# Substitutions in a minibinder against an ERCC4 domain-containing protein

The target was an ERCC4 domain-containing protein from *Hungatella*.

Target sequence: MVIIEDTKQKVGKHLYKNRQMKKLGVKVIRFKLPVGDYVLADSRIMELVDKGDKKVKANDLLPYITLSIDTKIGLNEINGDVTVQHERFRRELVKAKENGIRLIILCEGEPYVRTMEDVYFWENEHYNGSPYSTTGPKLYKSLCTIQEQYGAEFMFCSRKDTGRIIVELLGGEPVDGGGD

Starting binder sequence: MEIPDIFYLMIREAIREAGGDRKERRRMMYEVGRELREYYRYYMENGLNSEEEREAFRLLVADALRRVFSRIDEEKGRKVAKVFERIYRKRLER

Backbone model:
């Protein structure tokens, strides 16, 4: 099983989840992706990747991607996407939808948050009373609207499980990677 | 702002006045939310449409705050519930 990690991510952001996947026997390679952070590399995608990034653009992969996983660290990052980074995030949602790509937004490492209902009670440490500042209920409604309008799916996990969940979602066989 | 959202803000304010660090406030918010989840779901769908419903929900919120903080100590449970009642009066009663 080969998984592609997007090269646009900053150094260190994905190291721990990439190690989790490698412990499961998954090969992780880096290549630019048009949508999300992780995709399954089948033979069609690998033919393009093997040509190299000087000959192949990220959008050339679009016809062959059926599922992409976009990871977020906590609800603060997601809140930034739906507020400050709204236009950038919207363009990604639209790109996935227009190309028939299932997009899962996997939020990892938010304490106590494992379901959409848990988002409702999120205590935003930066809430300041401004109409532009987000409460748990506001974020919950925004995420529900995104799911309905764009078909993107929000999922939640602990940081220790992120790599395993990515492998399982992308259709990898479960392997005993030495976890508990 | 919807009525459930204003209760959320009042709960948050009460928890912050009770003290504690960021980690504790976050935990308390989630634990209070867990106690109230079915009531929040009901009122999200149906609204808080009468003074009677708002008063009933006020009592439920005060009790949830008391129970959750009483796990730390009984005085904290009483204090946070009293703080919430003061906040409620300031925001929703005249």
């Amino acid at each position: 099983m080969v998984i592609i990690e997007d090269t646009k991510q900053k150094v260190g952001k994905h190291l721990y989840k990439n190690r989790q996947m490698k412990k499961l026997g998954v090969k992780v390679i880096r290549f630019k992706l048009p949508v999300g952070d992780y995709v399954l590399a089948d033979s069609r995608i690998m033919e393009l990747v093997d040509k190299g990034d000087k000959k192949v653009k990220a959008n050339d992969l679009l016809p062959y991607i059926t599922l992409s996983i976009d990871t977020k660290i906590g609800l603060n990052e997601i809140n930034g996407d739906v507020t400050v980074q709204h236009e950038r995030f919207r363009r990604e949602l639209v790109k996935a939808k227009e190309n028939g790509i299932r997009l899962i937004i996997l939020c990892e490492g938010e304490p106590y948050v494992r379901t959409m209902e848990d988002v409702y009670f999120w205590e935003n440490e930066h809430y300041n009373g401004s109409p532009y500042s987000t409460t748990g209920p506001k974020l919950y409604k925004s995420l529900c609207t995104i799911q309905e309008q764009y078909g993107a799916e929000f999922m939640f996990c602990s940081r220790k499980d992120t790599g395993r969940i990515i492998v399982e979602l992308l259709g990898g066989e479960p392997v005993d990677g030495g976890g508990d | 702002m919807e009525i459930p959202d204003i209760f959320y803000l009042m709960i948050r304010e009460a928890i912050r006045e009770a003290g504690g660090d960021r980690k504790e406030r976050r935990r308390m918010m989630y634990e209070v939310g867990r106690e109230l989840r079915e009531y929040y779901r009901y009122y999200m769908e149906n609204g808080l449409n009468s003074e009677e419903e708002r008063e009933a929900f006020r009592l439920l919120v005060a009790d949830a705050l008391r129970r959750v903080f009483s796990r730390i100590d009984e005085e904290k449970g009483r204090k946070v519930a009293k703080v919430f009642e003061r906040i409620y009066r300031k925001r929703l009663e005249r």

All structures and binding outcomes described here were computed, not measured.

## 1. Tyr8Phe

The first mutant, Tyr8Phe, appeared in the model to impair binding, and the starting design remained the reference. From the binder's first helix, Tyr8 had packed against the target's Phe121, Thr135, Gly136 and Pro137 and hydrogen-bonded to the backbone of Trp122 and Gly136. Phenylalanine kept most of the packing but lost the hydrogen bonding, suggesting that the hydroxyl helped anchor the ring.

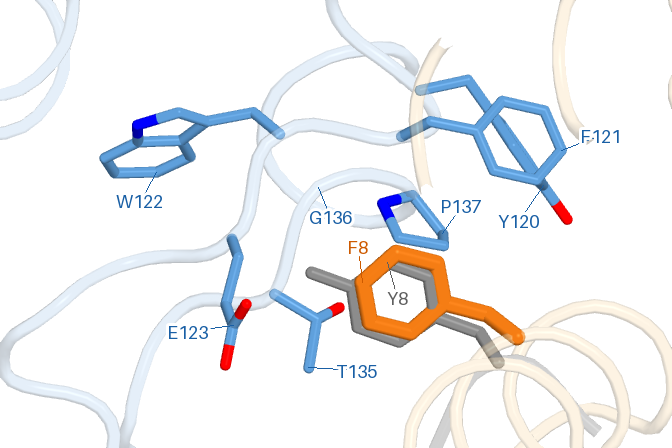
Tyr8Phe near Phe121, Trp122, Gly136 and Pro137, with the old side chain gray, the new one orange and target residues blue. Dashes in these pictures mark polar contacts in a single prediction; only those that persist from model to model count as bonds in the text.

## 2. Asp5Val

Following Asp5Val, predicted binding was essentially unaltered, and the reference stood. In the first helix, Asp5 had rested on the target's Pro137 and formed a salt bridge with Lys141. Valine retained only the packing. Either the bridge contributed little, or new polar contacts from the binder's Arg26 and Tyr30 to the target's Glu110 offset its loss.

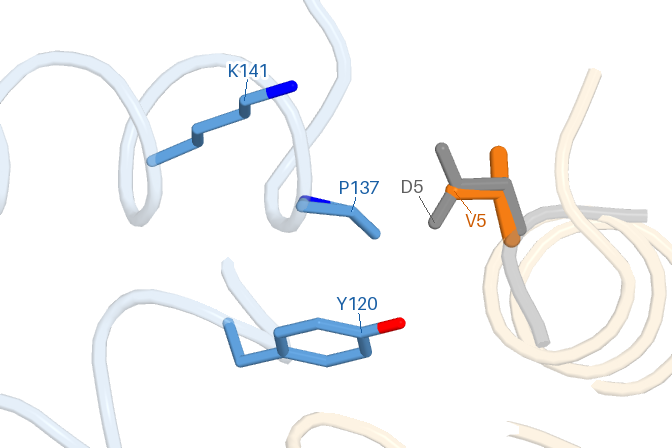
Asp5Val beside the target's Pro137 and Lys141.

## 3. Tyr8Ile and Arg26Val

Together, Tyr8Ile and Arg26Val seemed to leave predicted affinity lower, and neither was kept. Isoleucine still touched the target's Phe121 and Pro137 but lost the tyrosine's other packing and its backbone hydrogen bonds. In the second helix, position 26 traded the target's Pro111 for Tyr112. The result was consistent with a need for the Tyr8 hydroxyl, although the substitutions could not be separated.

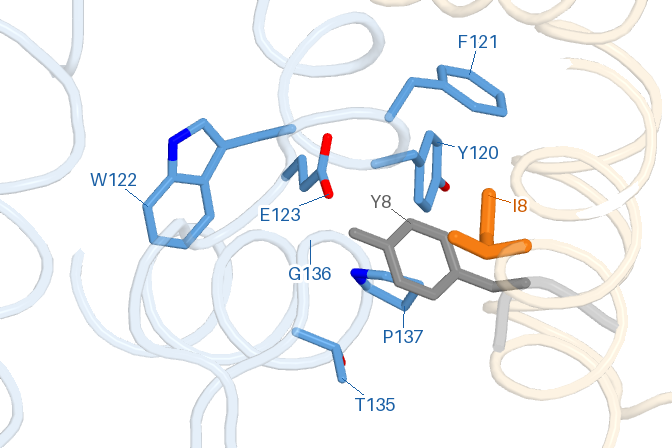
Tyr8Ile among the target's Phe121, Trp122, Gly136 and Pro137.

## 4. Gly33Ile

After Gly33Ile, computed affinity decreased sharply relative to the reference, which was retained. Gly33, in the second helix, had only grazed the target's Phe121. Isoleucine packed against that ring, but the binder's Tyr8 lost contact with the target's Gly136, and its Glu2 lost a salt bridge to Lys141. Glycine probably left room that Phe121 needed for the helices to seat closely.

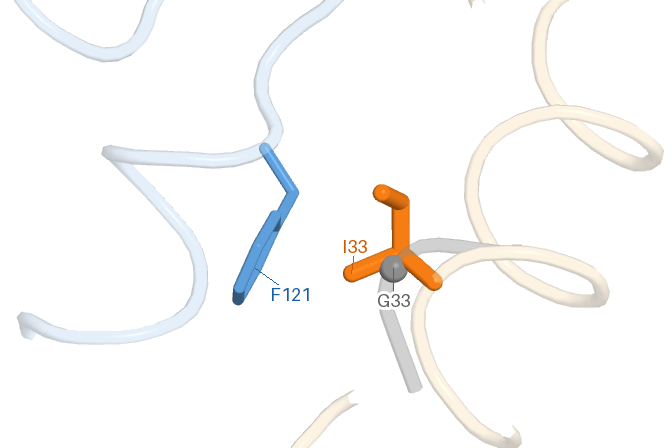
Gly33Ile next to the target's Phe121.

## 5. Arg37Asn

Arg37Asn made predicted binding weaker and was discarded. Arg37 had reached from the second helix to form a salt bridge with the target's Asp118, whereas the shorter, neutral asparagine found no lasting partner. The binder's Glu2 and Asp5 also lost contacts, so the cost may have extended beyond the missing charge pair.

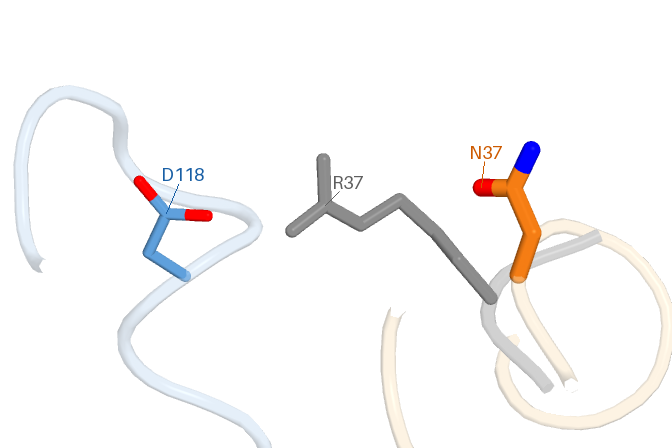
Arg37Asn opposite the target's Asp118.

## 6. Leu9Lys and Arg16Met

With Leu9Lys and Arg16Met, binding was predicted to be far poorer, so the reference was unchanged. Both sites lay in the first helix. Leu9 had packed on the target's Tyr127, while lysine placed a positive charge near the target's Lys138. Methionine gave up the salt bridge from Arg16 to the target's Glu123. Lost packing, repulsion and the missing bridge were all plausible causes.

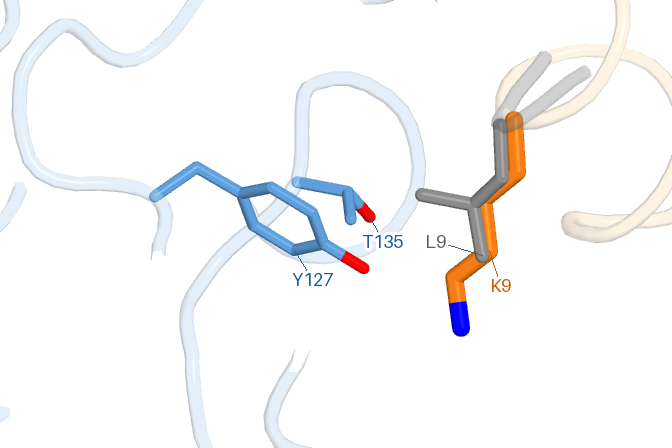
Leu9Lys with the target's Tyr127 and Thr135.

## 7. Arg12Glu and Arg37Lys

Modeled together, Arg12Glu and Arg37Lys appeared to impair binding severely and were dropped. In the first helix, Arg12 had lain against the target's Glu123 and Tyr127, forming a salt bridge with the former, while Arg37 had paired with Asp118. The mutant could not be placed reliably on the target. An acid facing Glu123 was the natural suspect, since lysine preserved the charge at 37, but neither change was isolated.

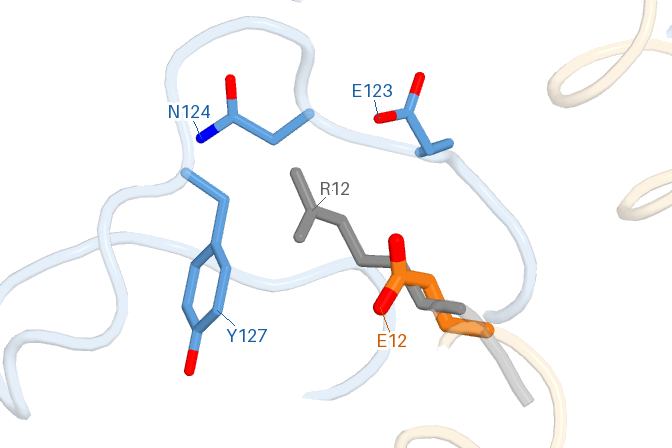
Arg12Glu with the target's Glu123, Asn124 and Tyr127.

## 8. Glu2Gln and Arg26Tyr

Following Glu2Gln and Arg26Tyr, computed binding was about the same, and neither was adopted. In the binder's N-terminal loop, glutamine reduced the salt bridge with the target's Lys141 to a glancing contact. Tyr26 kept the arginine's packing on the target's Pro111, added Tyr112 and Glu123, and hydrogen-bonded to Glu110. A gain may have balanced a loss, or neither may have mattered much.

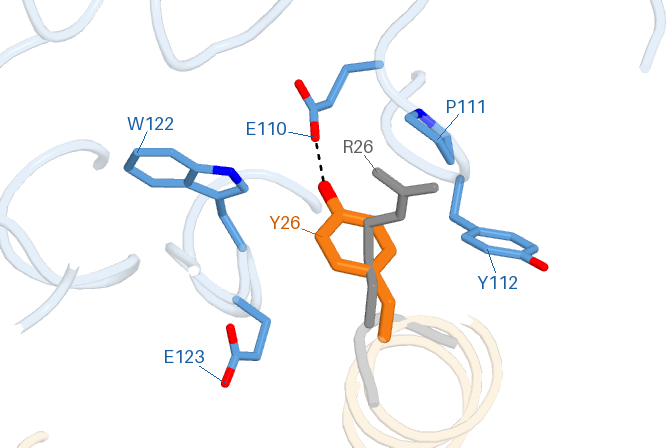
Arg26Tyr near the target's Glu110, Pro111, Tyr112 and Glu123.

## 9. Asp5Glu

It seemed that Asp5Glu left predicted affinity higher, and this mutant became the reference. Glutamate gave up the aspartate's salt bridge to the target's Lys141, but hydrogen-bonded to Thr135 and packed along Thr135, Pro137 and Lys138. The extra methylene probably let the acid reach a better position. As with valine, the bridge to Lys141 looked dispensable.

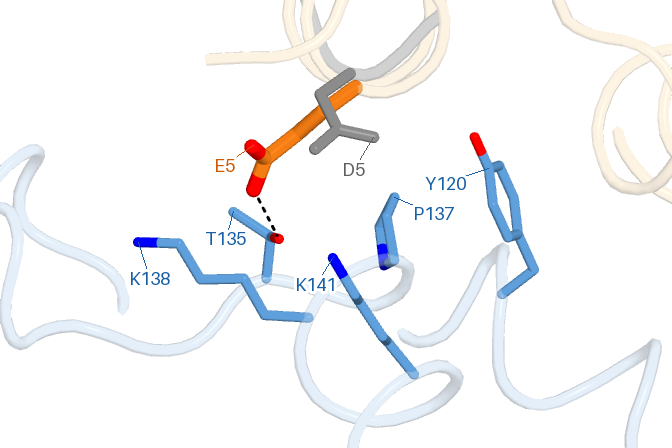
Asp5Glu with the target's Thr135, Pro137, Lys138 and Lys141.

## 10. Leu9Lys

With Leu9Lys alone, computed affinity fell steeply against the new reference, and leucine was kept. Where Leu9 had packed on the target's Tyr127, the lysine mutant gave no trustworthy arrangement to inspect. This substitution could therefore have accounted for the decline in mutant 6, presumably by replacing a hydrophobic contact with a charge near the target's Lys138.

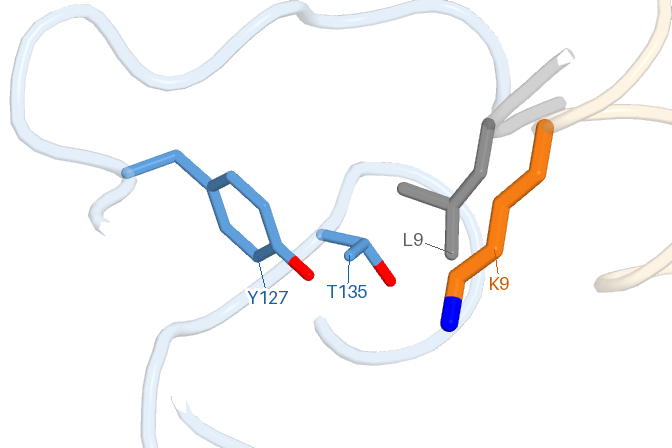
Leu9Lys alongside the target's Tyr127 and Thr135.

## 11. Met44Phe

Met44Phe made no clear difference to predicted binding and was not carried forward. Met44, in the second helix, had packed against the target's Tyr120 and Tyr140. Phenylalanine maintained that packing and also reached Lys141. This aromatic patch apparently accepted a larger hydrophobic residue without rewarding it.

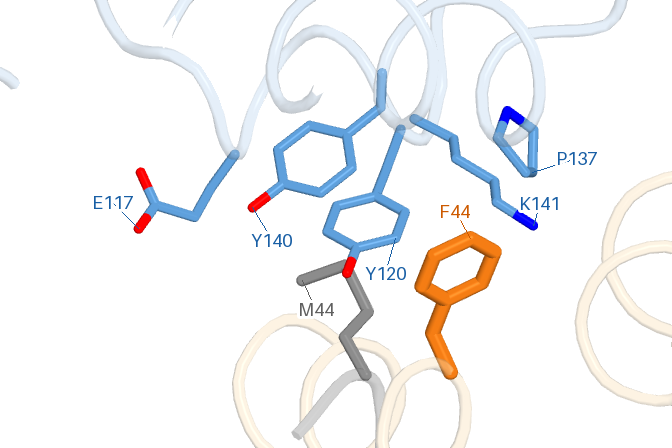
Met44Phe against the target's Tyr120, Tyr140 and Lys141.

## 12. Leu36Ile and Arg41Phe

With Leu36Ile and Arg41Phe, both in the second helix, binding was expected to be poorer, and the reference stayed. Either residue at 36 only brushed the target's Phe121. Arg41 had scarcely reached the target's Glu117, whereas phenylalanine packed on Glu117, Tyr120, Phe121 and Tyr140. The contacts did not explain the decline, though losing a positive charge near Glu117 or putting a β-branched residue in the helix might have contributed.

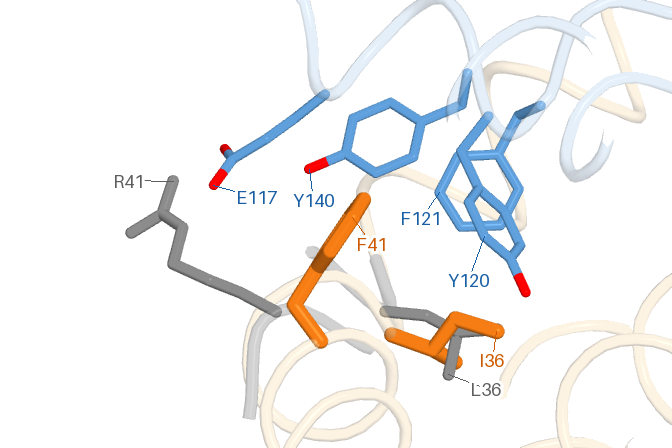
Arg41Phe and Leu36Ile with the target's Glu117, Tyr120, Phe121 and Tyr140.

## 13. Gly33Leu

In the model, Gly33Leu appeared to impair binding greatly, and glycine was retained. Leucine packed on the target's Phe121, which glycine had hardly touched, but the binder's Tyr8 and Met29 lost their hold on that ring. Since leucine suits helices well yet fared as poorly as isoleucine, bulk seemed a likelier explanation than β-branching.

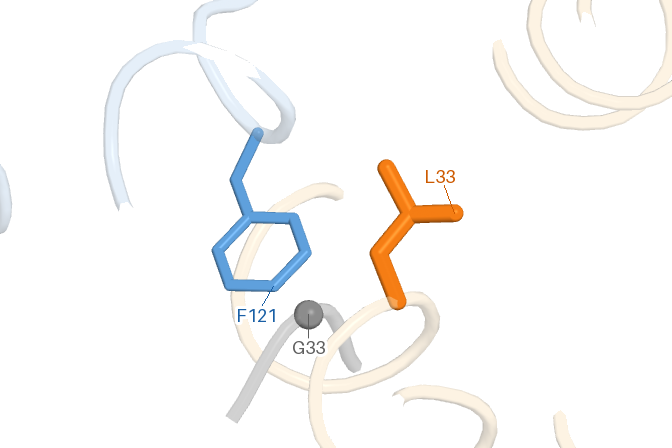
Gly33Leu beside the target's Phe121.

## 14. Glu5Arg and Leu36Ile

Following Glu5Arg and Leu36Ile, predicted binding was much reduced, and the pair was rejected. Arginine lost the glutamate's hydrogen bond and packing, keeping only a faint contact with the target's Thr135. Ile36 now packed on the target's Phe121, which leucine had merely grazed. A positive charge near the target's Lys138 and Lys141 was plausibly unfavorable, but Leu36Ile was never tested alone and could have shared the blame.

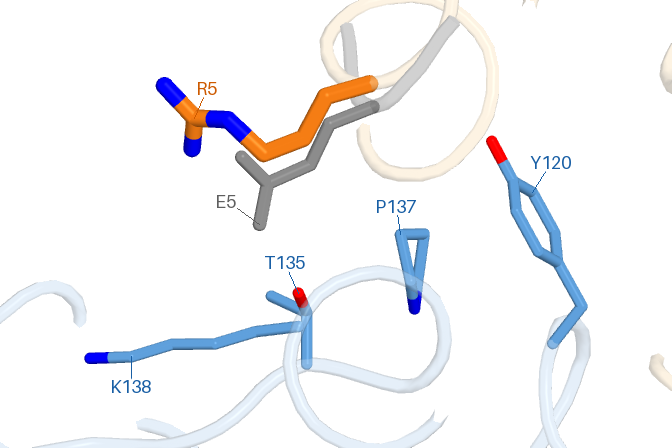
Glu5Arg near the target's Thr135, Pro137 and Lys138.

## 15. Tyr30His and Met44Leu

Tyr30His with Met44Leu seemed to leave computed affinity higher, and both entered the reference. In the previous reference, Tyr30 had packed from the second helix against the target's Tyr112, Val113, Phe121 and Trp122; the smaller histidine kept Tyr112 and Phe121. Leu44 met the target's Tyr120 and Tyr140 as methionine had, and the binder's Arg26 gained packing on Tyr112. These contacts offered no clear explanation, and neither substitution could be credited alone.

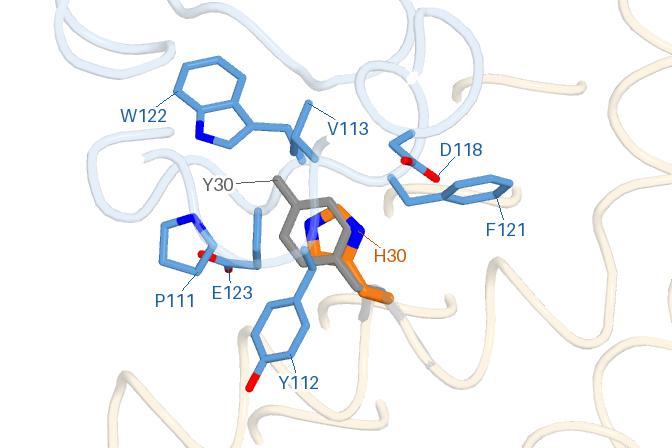
Tyr30His among the target's Tyr112, Val113, Phe121 and Trp122.

## 16. Pro4Leu

After Pro4Leu, predicted affinity increased over the reference, which this mutant replaced. Near the start of the first helix, Pro4 had made only marginal contact with the target's Tyr120. Leu4 hydrogen-bonded to that residue through its own backbone. Proline lacks an amide hydrogen, so freeing the main chain may have mattered more than the leucine side chain. The binder's His30 also gained a hydrogen bond to the backbone of the target's Phe121.

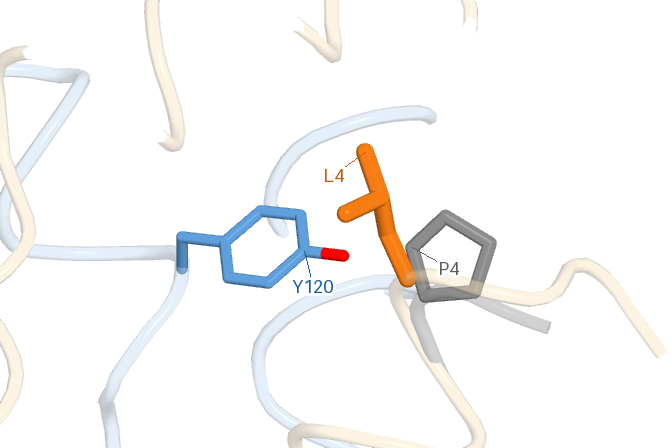
Pro4Leu next to the target's Tyr120.

## 17. Arg27Tyr

Arg27Tyr made computed binding no different to speak of, and arginine stayed. Both side chains packed from the second helix onto the target's Tyr112. The contact probably needed only a surface to rest on, which either arginine or an aromatic ring could supply.

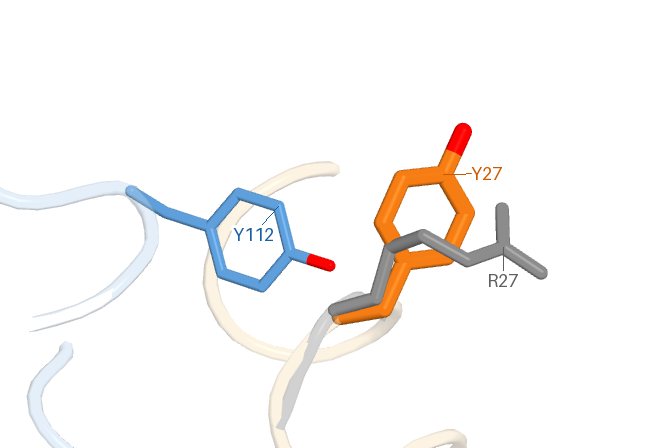
Arg27Tyr against the target's Tyr112.

## 18. Arg16Gln

With Arg16Gln, binding was predicted to be comparable, and the reference was retained. Glutamine exchanged the salt bridge with the target's Glu123 for a passing contact. The bridge seemed expendable, perhaps because the binder's Arg12 already paired with the same glutamate.

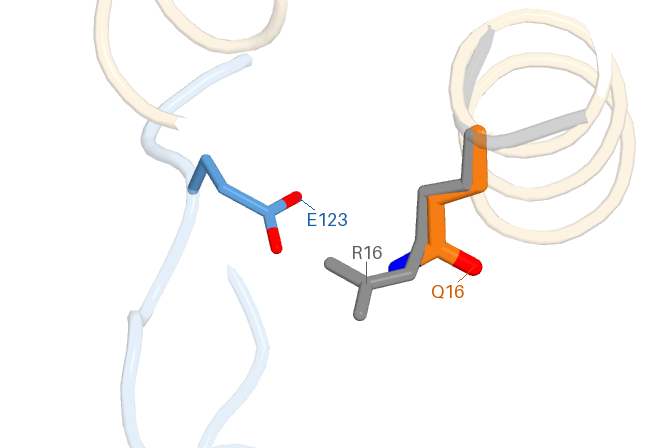
Arg16Gln opposite the target's Glu123.

## The resulting design

The best design overall was mutant 16, carrying Pro4Leu, Asp5Glu, Tyr30His and Met44Leu. It was predicted to bind far better than the starting design, with a confidently modeled interface.

Final binder sequence: MEILEIFYLMIREAIREAGGDRKERRRMMHEVGRELREYYRYYLENGLNSEEEREAFRLLVADALRRVFSRIDEEKGRKVAKVFERIYRKRLER

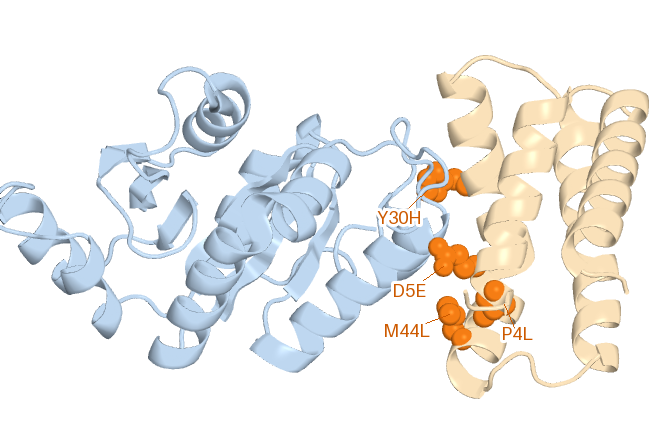
The final complex, with the target pale blue, the binder pale orange and side chains differing from the start as orange spheres.

## What the target asked of a binder

The predictions favored a close fit around the target's Phe121, contacted by the binder's Tyr8, Met29, His30 and Tyr40. Position 8 did best as tyrosine, able both to pack and to hydrogen-bond to the target's backbone, and position 33 as glycine. Along the first helix, the models preferred leucine to proline at 4, glutamate at 5 to reach the target's Thr135, and hydrophobic leucine at 9 against Tyr127.

Arginine was favored over asparagine at 37, near the target's Asp118, although their salt bridge was not seen in the final model. Arg12 and Arg41, paired there with the target's Glu123 and Glu117, looked worth keeping, on the evidence of double mutants only. His30 was favored together with Leu44, which supplied hydrophobic packing on the target's Tyr120 and Tyr140. Binder positions 16 and 27 tolerated the alternatives tried, as did 2 and 26 when changed together.

The predictions argued against bulk at 33, losing the hydroxyl at 8 and lysine at 9, and less directly against arginine at 5 or an acid at 12. Extra packing alone was no assurance of better predicted binding, particularly where it crowded the target's Phe121.